Minibinder variants against a DUF503 domain-containing protein

The target was a DUF503 domain-containing protein from Tissierellia bacterium.

Target sequence: MYSLTVKLTLFLPLSQSLKDKRRVRRAVIDRYQKKVLIKEVATQESWQSLTLGFALVSLRESDLYQQLDDLLYDITESGEVELQSRDFELVKL

Starting binder: NSRENLEKFAKHLAGRFRELAKELKALLRDGDGGDDEETREEMERLFKRMKFLLFNYSELQKQLGNPGAAEEMKEIVEEAEELMRR

Co-folded model of the target and the binder:
């Protein structure tokens, strides 16, 4: 079994307040909460930055890289958030 | 370790980019009259995906200390963009 732990730092180009950020954060978390447990893990004080943490598991290492690739594309497709960085660690258990 | 994981992800992104480039190239060649809306929409979806793969791959290779590694992919994207504009 493989696990992939991910931390994404996202920029919110349309955000002008913490209220705007909370709306975007809720929309993102609600979209993915049925697929993965996803939480804000840093930059809570920034209204232009959203830092999310989550983990994936699979029998295949390549499946995790594909799921990460697909998630990164899907989360940024609308232009409401932009990917600034991604940190991840893959482990065989 | 982190470097090995970055290299494996970069290999995934490059492989997927090459697959999509093949698909786009086929649509550009086999699109005799290739101006119907469905075909054009598919080409645009593939192109948008390829640009995202290029962006991710380029950033990942900078992290690995290889800032010039994405040059061939950039050239492929630029050529494809020009052909689609016609």
């Amino acid at each position: 079994m493989y696990s992939l732990t991910v931390k994404l730092t996202l920029f919110l180009p349309l955000s002008q307040s913490l209220k705007d950020k909370r709306r975007v954060r809720r929309a993102v978390i609600d979209r993915y909460q049925k697929k993965v447990l996803i939480k804000e893990v840093a930059t809570q004080e920034s209204w232009q930055s959203l830092t999310l943490g989550f983990a994936l598991v699979s029998l295949r290492e390549s499946d995790l890289y594909q799921q990460l690739d697909d998630l990164l594309y899907d989360i940024t497709e609308s232009g409401e958030v932009e990917l600034q960085s991604r940190d991840f660690e893959l482990v065989k258990l | 370790n982190s470097r090995e994981n970055l290299e494996k992800f970069a290999k995934h992104l490059a492989g997927r980019f090459r697959e999509l480039a093949k698909e786009l190239k086929a649509l550009l060649r086999d699109g005799d009259g290739g101006d119907d809306e469905e075909t054009r929409e598919e080409m645009e979806r593939l192109f948008k995906r390829m640009k995202f793969l290029l962006f991710n791959y380029s950033e990942l290779q900078k992290q690995l200390g290889n800032p010039g590694a994405a040059e061939e992919m950039k050239e492929i994207v630029e050529e494809a963009e020009e052909l689609m504009r016609r």

All structures and binding changes described here were computational predictions, and none was checked by experiment.

The first variant was S2K/N56L/Q63E. Binder residue S2 had grazed the target's E89, N56 had hydrogen-bonded to target R86, and Q63 had brushed that same arginine. Computed binding went up, and this became the running best. L56 rested against target L72 and E63 formed a salt bridge with R86, while K2 made no lasting contact. Pairing leucine with leucine and an acid with arginine plausibly helped, though neither substitution was tested alone.

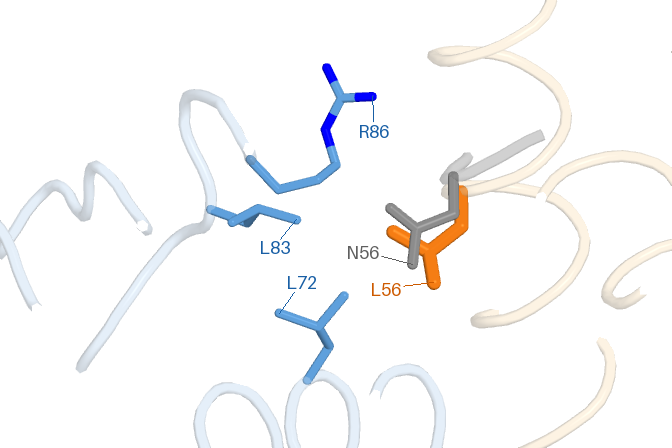
N56L beside target L72, L83 and R86, with the old side chain gray, the new one orange and target residues blue. Throughout, dashed lines are the polar contacts of just the one model drawn; only those that persist from model to model count as bonds in the text.

L6P/R49M replaced a leucine lying against target F88 and an arginine that paired with target D69 and D70 and leaned on Y73. The variant ranked far lower, with no reliable bound structure. Proline may have distorted the binder's first helix, and methionine had no charge to offer the aspartates.

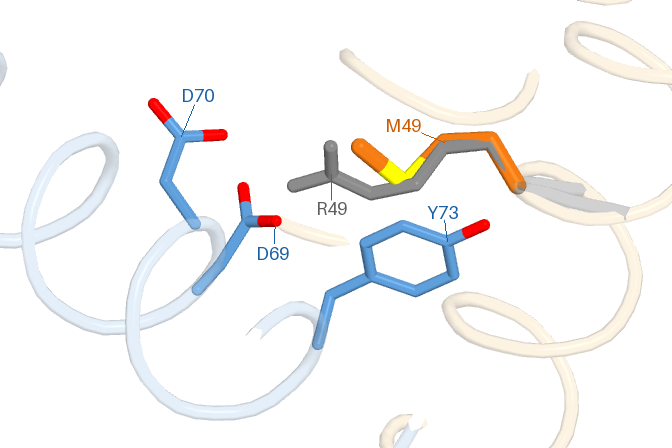
R49M near target D69, D70 and Y73, overlaid on the earlier design's pose.

In L6I/L13F/F52L, the original side chains had touched target F88 (L6), D69 (L13), and L72 and Y73 (F52). The result was a large predicted loss. I6 lost steady contact and F13 only skimmed D69 and F88, although L52 kept its partners. All three remained hydrophobic, which suggested that shape mattered as well.

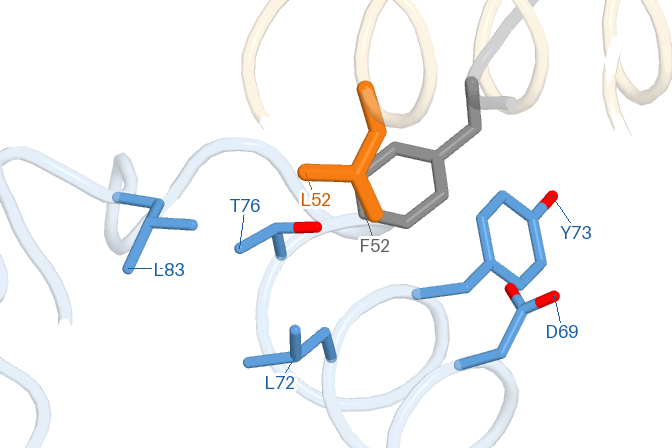
F52L among target D69, L72, Y73, T76 and L83.

Next came N5Q/L56F/L60V. N5 had lain against target F88 and hydrogen-bonded to its backbone, L56 had met L72, and L60 had rested on R86. Computed binding fell sharply. Q5 moved both interactions to target L90, F56 reached L83 and R86 as well as L72, and V60 hardly reached R86. The shifted hydrogen bond or the shorter valine may have outweighed the ring's wider reach.

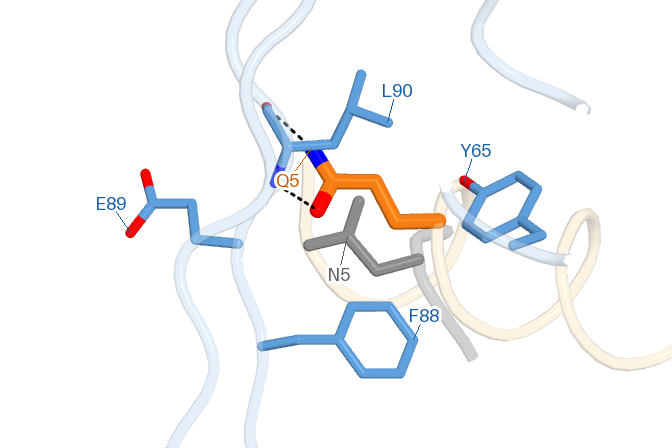
N5Q beside target Y65, F88, E89 and L90.

R16K/K48L/R49K changed three basic binder residues. Both arginines had formed salt bridges with target D69 and D70, while K48 had paired with E77 and touched Y73. This variant ranked much lower. K16 and L48 were left with marginal contacts, and K49 kept D70 and Y73 but lost D69. Lysine preserved the charge, but probably could not span neighboring acids as arginine's broad tip had.

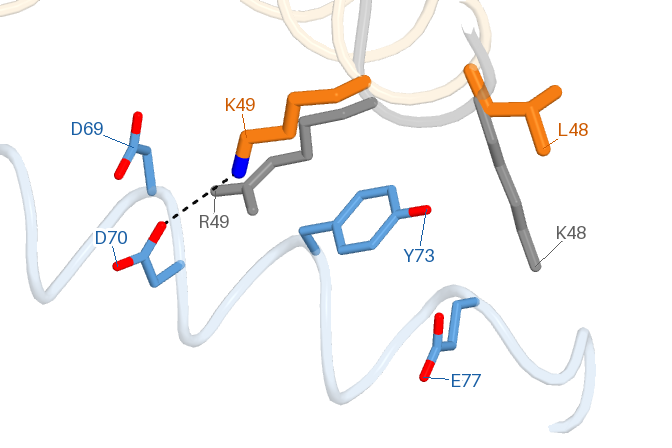
R49K and K48L facing target D69, D70, Y73 and E77.

F9Y/R49F altered the phenylalanine nestled among target Y65, L68, D69, L72 and F88, along with the arginine bridging D69 and D70. Computed binding was essentially unchanged, and the running best stayed. Y9 gave up L72 but hydrogen-bonded to D69, and F49 kept only Y73. The new hydrogen bond may have partly offset the missing salt bridges.

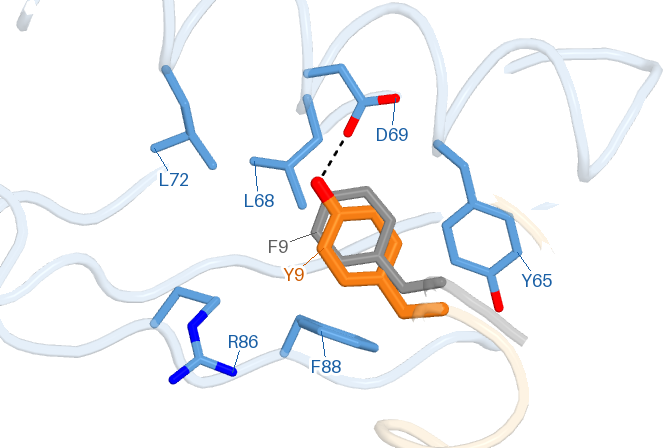
F9Y among target Y65, L68, D69, L72, R86 and F88.

Before H12Q/R49E/L60R, H12 had touched target Y65 and Q66 and hydrogen-bonded to D69, R49 had bridged the aspartates, and L60 had lain against R86. A large predicted loss followed, and the complex could not be modelled reliably. Repulsion was a likely contributor, since E49 would face acids and R60 another arginine.

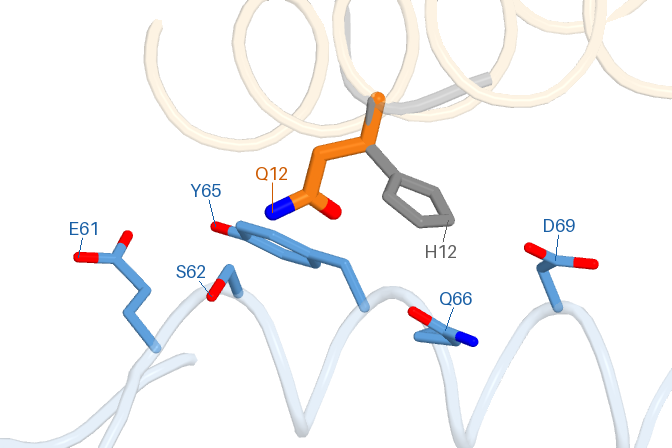
H12Q near target E61, S62, Y65, Q66 and D69, overlaid on the earlier design's pose.

K8R/R49F/L56N involved the lysine that paired with target E61 and touched Y65, the arginine at D69 and D70, and the leucine against L72. It ranked well below the running best. R8 held only E61, and F49 touched D69 and Y73 without salt bridges. N56 returned to hydrogen-bonding with R86, while binder E63 lost its bridge to that residue. R49F had been tolerated alongside F9Y, so the lost L72 and E63 contacts probably contributed.

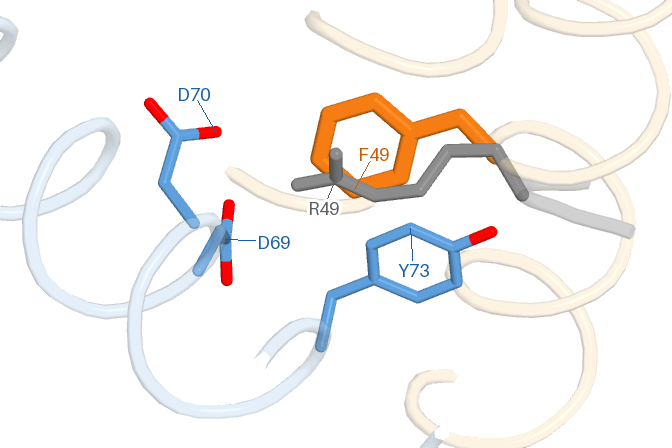
R49F beside target D69, D70 and Y73.

F9H/R16K/F52Y changed F9 in its pocket between target Y65 and F88, R16 at the aspartates, and F52 against L72 and Y73. Computed binding dropped steeply, and the binder's placement was uncertain. Making both rings more polar may have suited their largely hydrophobic surroundings poorly, though R16K could also have been responsible.

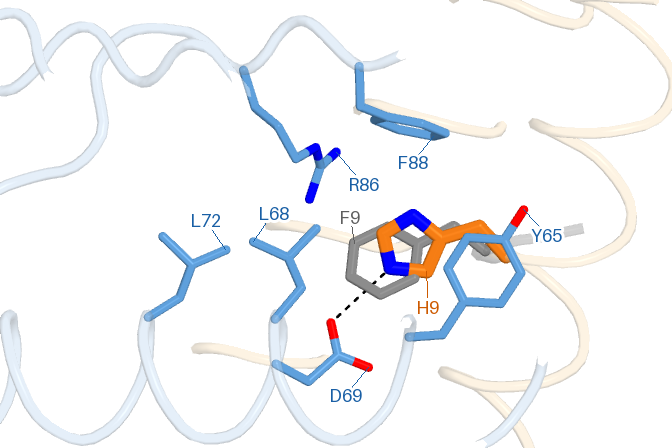
F9H with target Y65, L68, D69, L72, R86 and F88.

H12N/R16Y/L56W replaced two binder residues that had bonded to target D69, plus the leucine touching L72. The variant ranked far lower and gave no trustworthy complex. Weaker bonding to D69 or crowding by tryptophan was conceivable, but there were no dependable contacts to check.

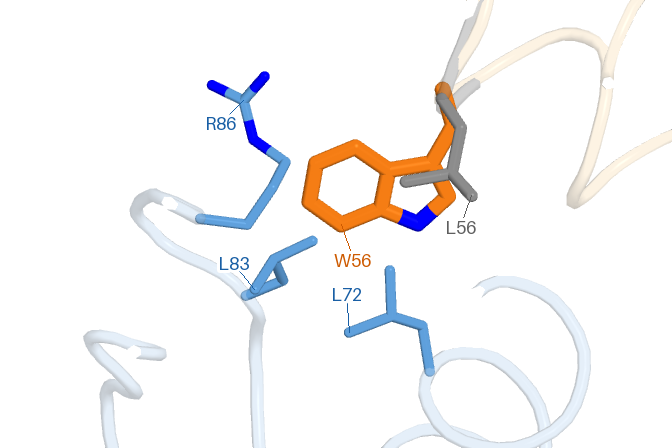
L56W near target L72, L83 and R86, overlaid on the earlier design's pose.

R49F/E63D substituted the binder's salt-bridge partners for target D69 and D70 (R49) and for R86 (E63). The predicted loss was large. F49 touched only Y73, while D63 still paired with R86. Losing the arginine's bridges without Y9 to compensate was one possible reason, and a poorer fit of the shorter acid was another.

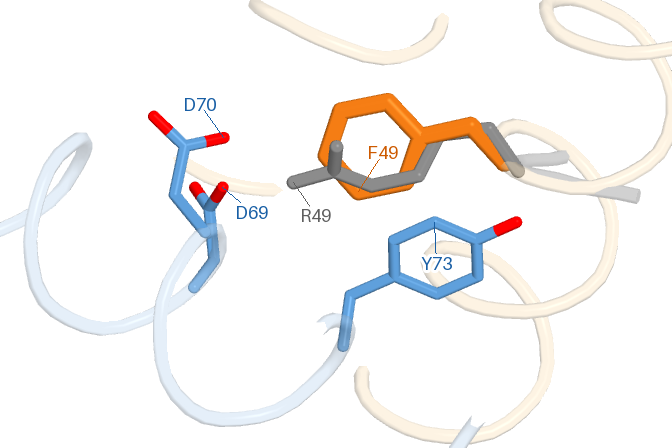
R49F facing target D69, D70 and Y73.

K48V/R49T exchanged the neighboring residues that had flanked target Y73 and paired with E77, D69 and D70. Computed binding went down heavily, with no well-defined docking position. Short, uncharged side chains presumably left this acidic patch without partners, and both branch close to the backbone, which tends to weaken a helix.

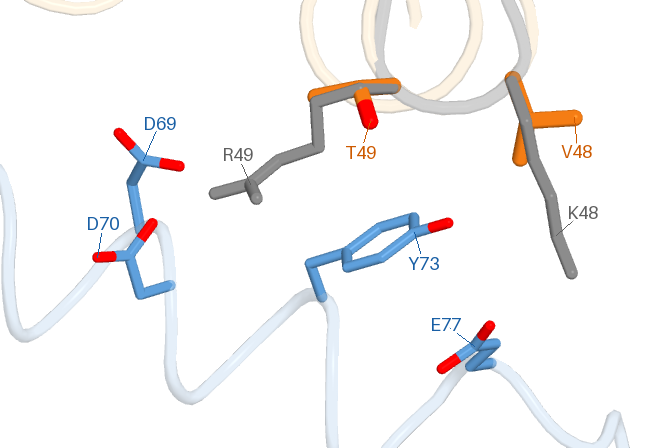
R49T and K48V near target D69, D70, Y73 and E77, overlaid on the earlier design's pose.

In R16H/E59S, the arginine had touched target Q66 and bridged D69 and D70, whereas the glutamate had made no persistent contact. This variant ranked higher and became the running best. H16 hydrogen-bonded to D69 and S59 to R86, while binder K48 lost its salt bridge to E77. Those bridges at 16 and 48 were evidently dispensable here. Compact hydrogen-bonding groups may have fitted better, but the two substitutions could not be credited separately.

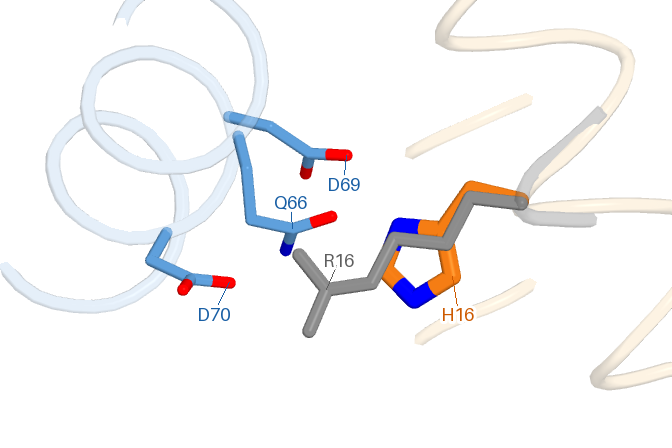
R16H beside target Q66, D69 and D70.

On that background, N5R/H16W/L56I changed residues that had met target F88, D69 and L72, respectively. It brought a large predicted loss and no credible bound arrangement. The bulkier side chains at 5 and 16 may not have fitted, although the cause remained unresolved.

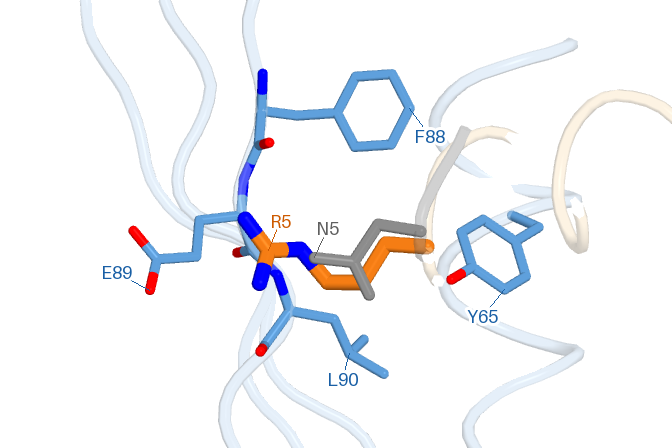
N5R near target Y65, F88, E89 and L90, overlaid on the earlier design's pose.

F9M/K48V/L56I altered the two residues that reached target L72, F9 and L56, and a lysine that now only brushed Y73 and E77. The variant ranked much lower. M9 kept the rest of its pocket but missed L72, I56 merely grazed L83, and V48 stayed peripheral. Withdrawing from L72 at both positions seemed the likeliest explanation.

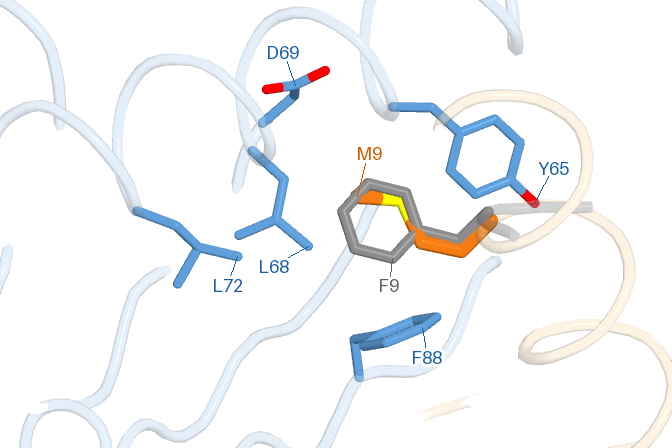
F9M among target Y65, L68, D69, L72 and F88.

K8V/F9Y/L56K replaced the binder's salt-bridge partner for target E61 and, again, F9 and L56 at L72. Computed binding went far down. V8 touched only Y65, Y9 again traded L72 for a hydrogen bond to D69, and K56 scarcely met L72 or L83. Binder H16 also lost its bond to D69. Because F9Y had appeared in a neutral variant, the missing E61 bridge and the charge placed beside target leucines were stronger suspects.

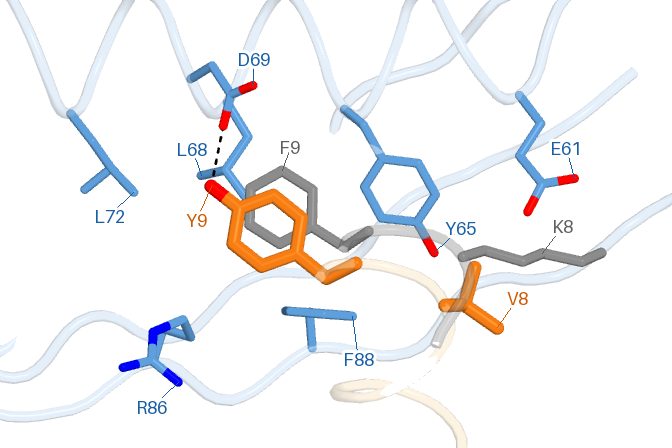
F9Y and K8V with target E61, Y65, L68, D69, L72, R86 and F88.

H12N/L60I/E63S changed the histidine that touched target Y65 and Q66 and bonded to D69, and two residues engaging R86. The outcome was a predicted loss, smaller than the earlier ones. N12 retained only Y65, I60 still lay against R86, and S63 hardly touched it. Binder F9 also slipped away from L72. The lost hydrogen bond and salt bridge probably contributed.

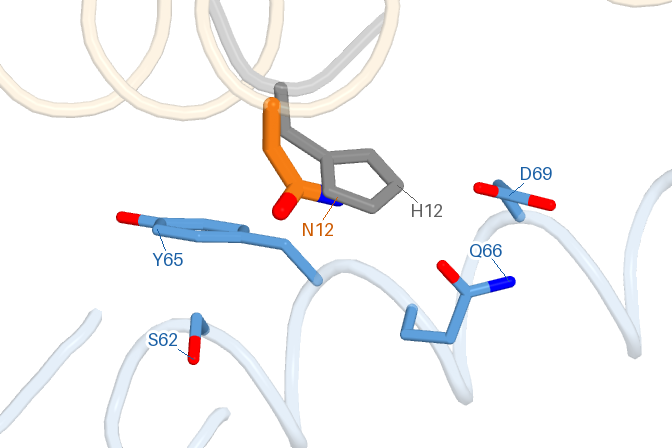
H12N beside target S62, Y65, Q66 and D69.

The best design overall carried S2K/R16H/N56L/E59S/Q63E. It ranked far higher than the start, and its interface was predicted with confidence.

Final binder: NKRENLEKFAKHLAGHFRELAKELKALLRDGDGGDDEETREEMERLFKRMKFLLFLYSSLQKELGNPGAAEEMKEIVEEAEELMRR

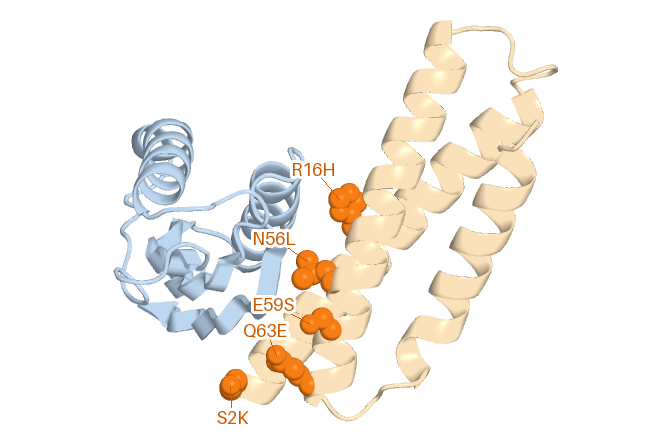
The final complex, with the target pale blue, the binder pale orange and side chains that differ from the start as orange spheres.

The predictions favored a hydrophobic center with polar partners around it. Binder F9 filled the site among target Y65, L68, L72 and F88, with F52 and L56 also covering L72, N5 and L6 against F88, and F55 on L83. The target's acids were best served by hydrogen-bonding histidines at 12 and 16 for D69, arginine at 49 for D69 and D70, and lysine at 8 for E61. Target R86 was matched by serine at 59, leucine at 60 and glutamate at 63.

The predictions disfavored proline in the first helix, like charges facing the aspartates or R86, and variants that pulled both 9 and 56 away from L72. Even conservative swaps, such as leucine to isoleucine or arginine to lysine, appeared in variants with large predicted losses. Every variant combined substitutions, so these preferences for individual positions remained inferences.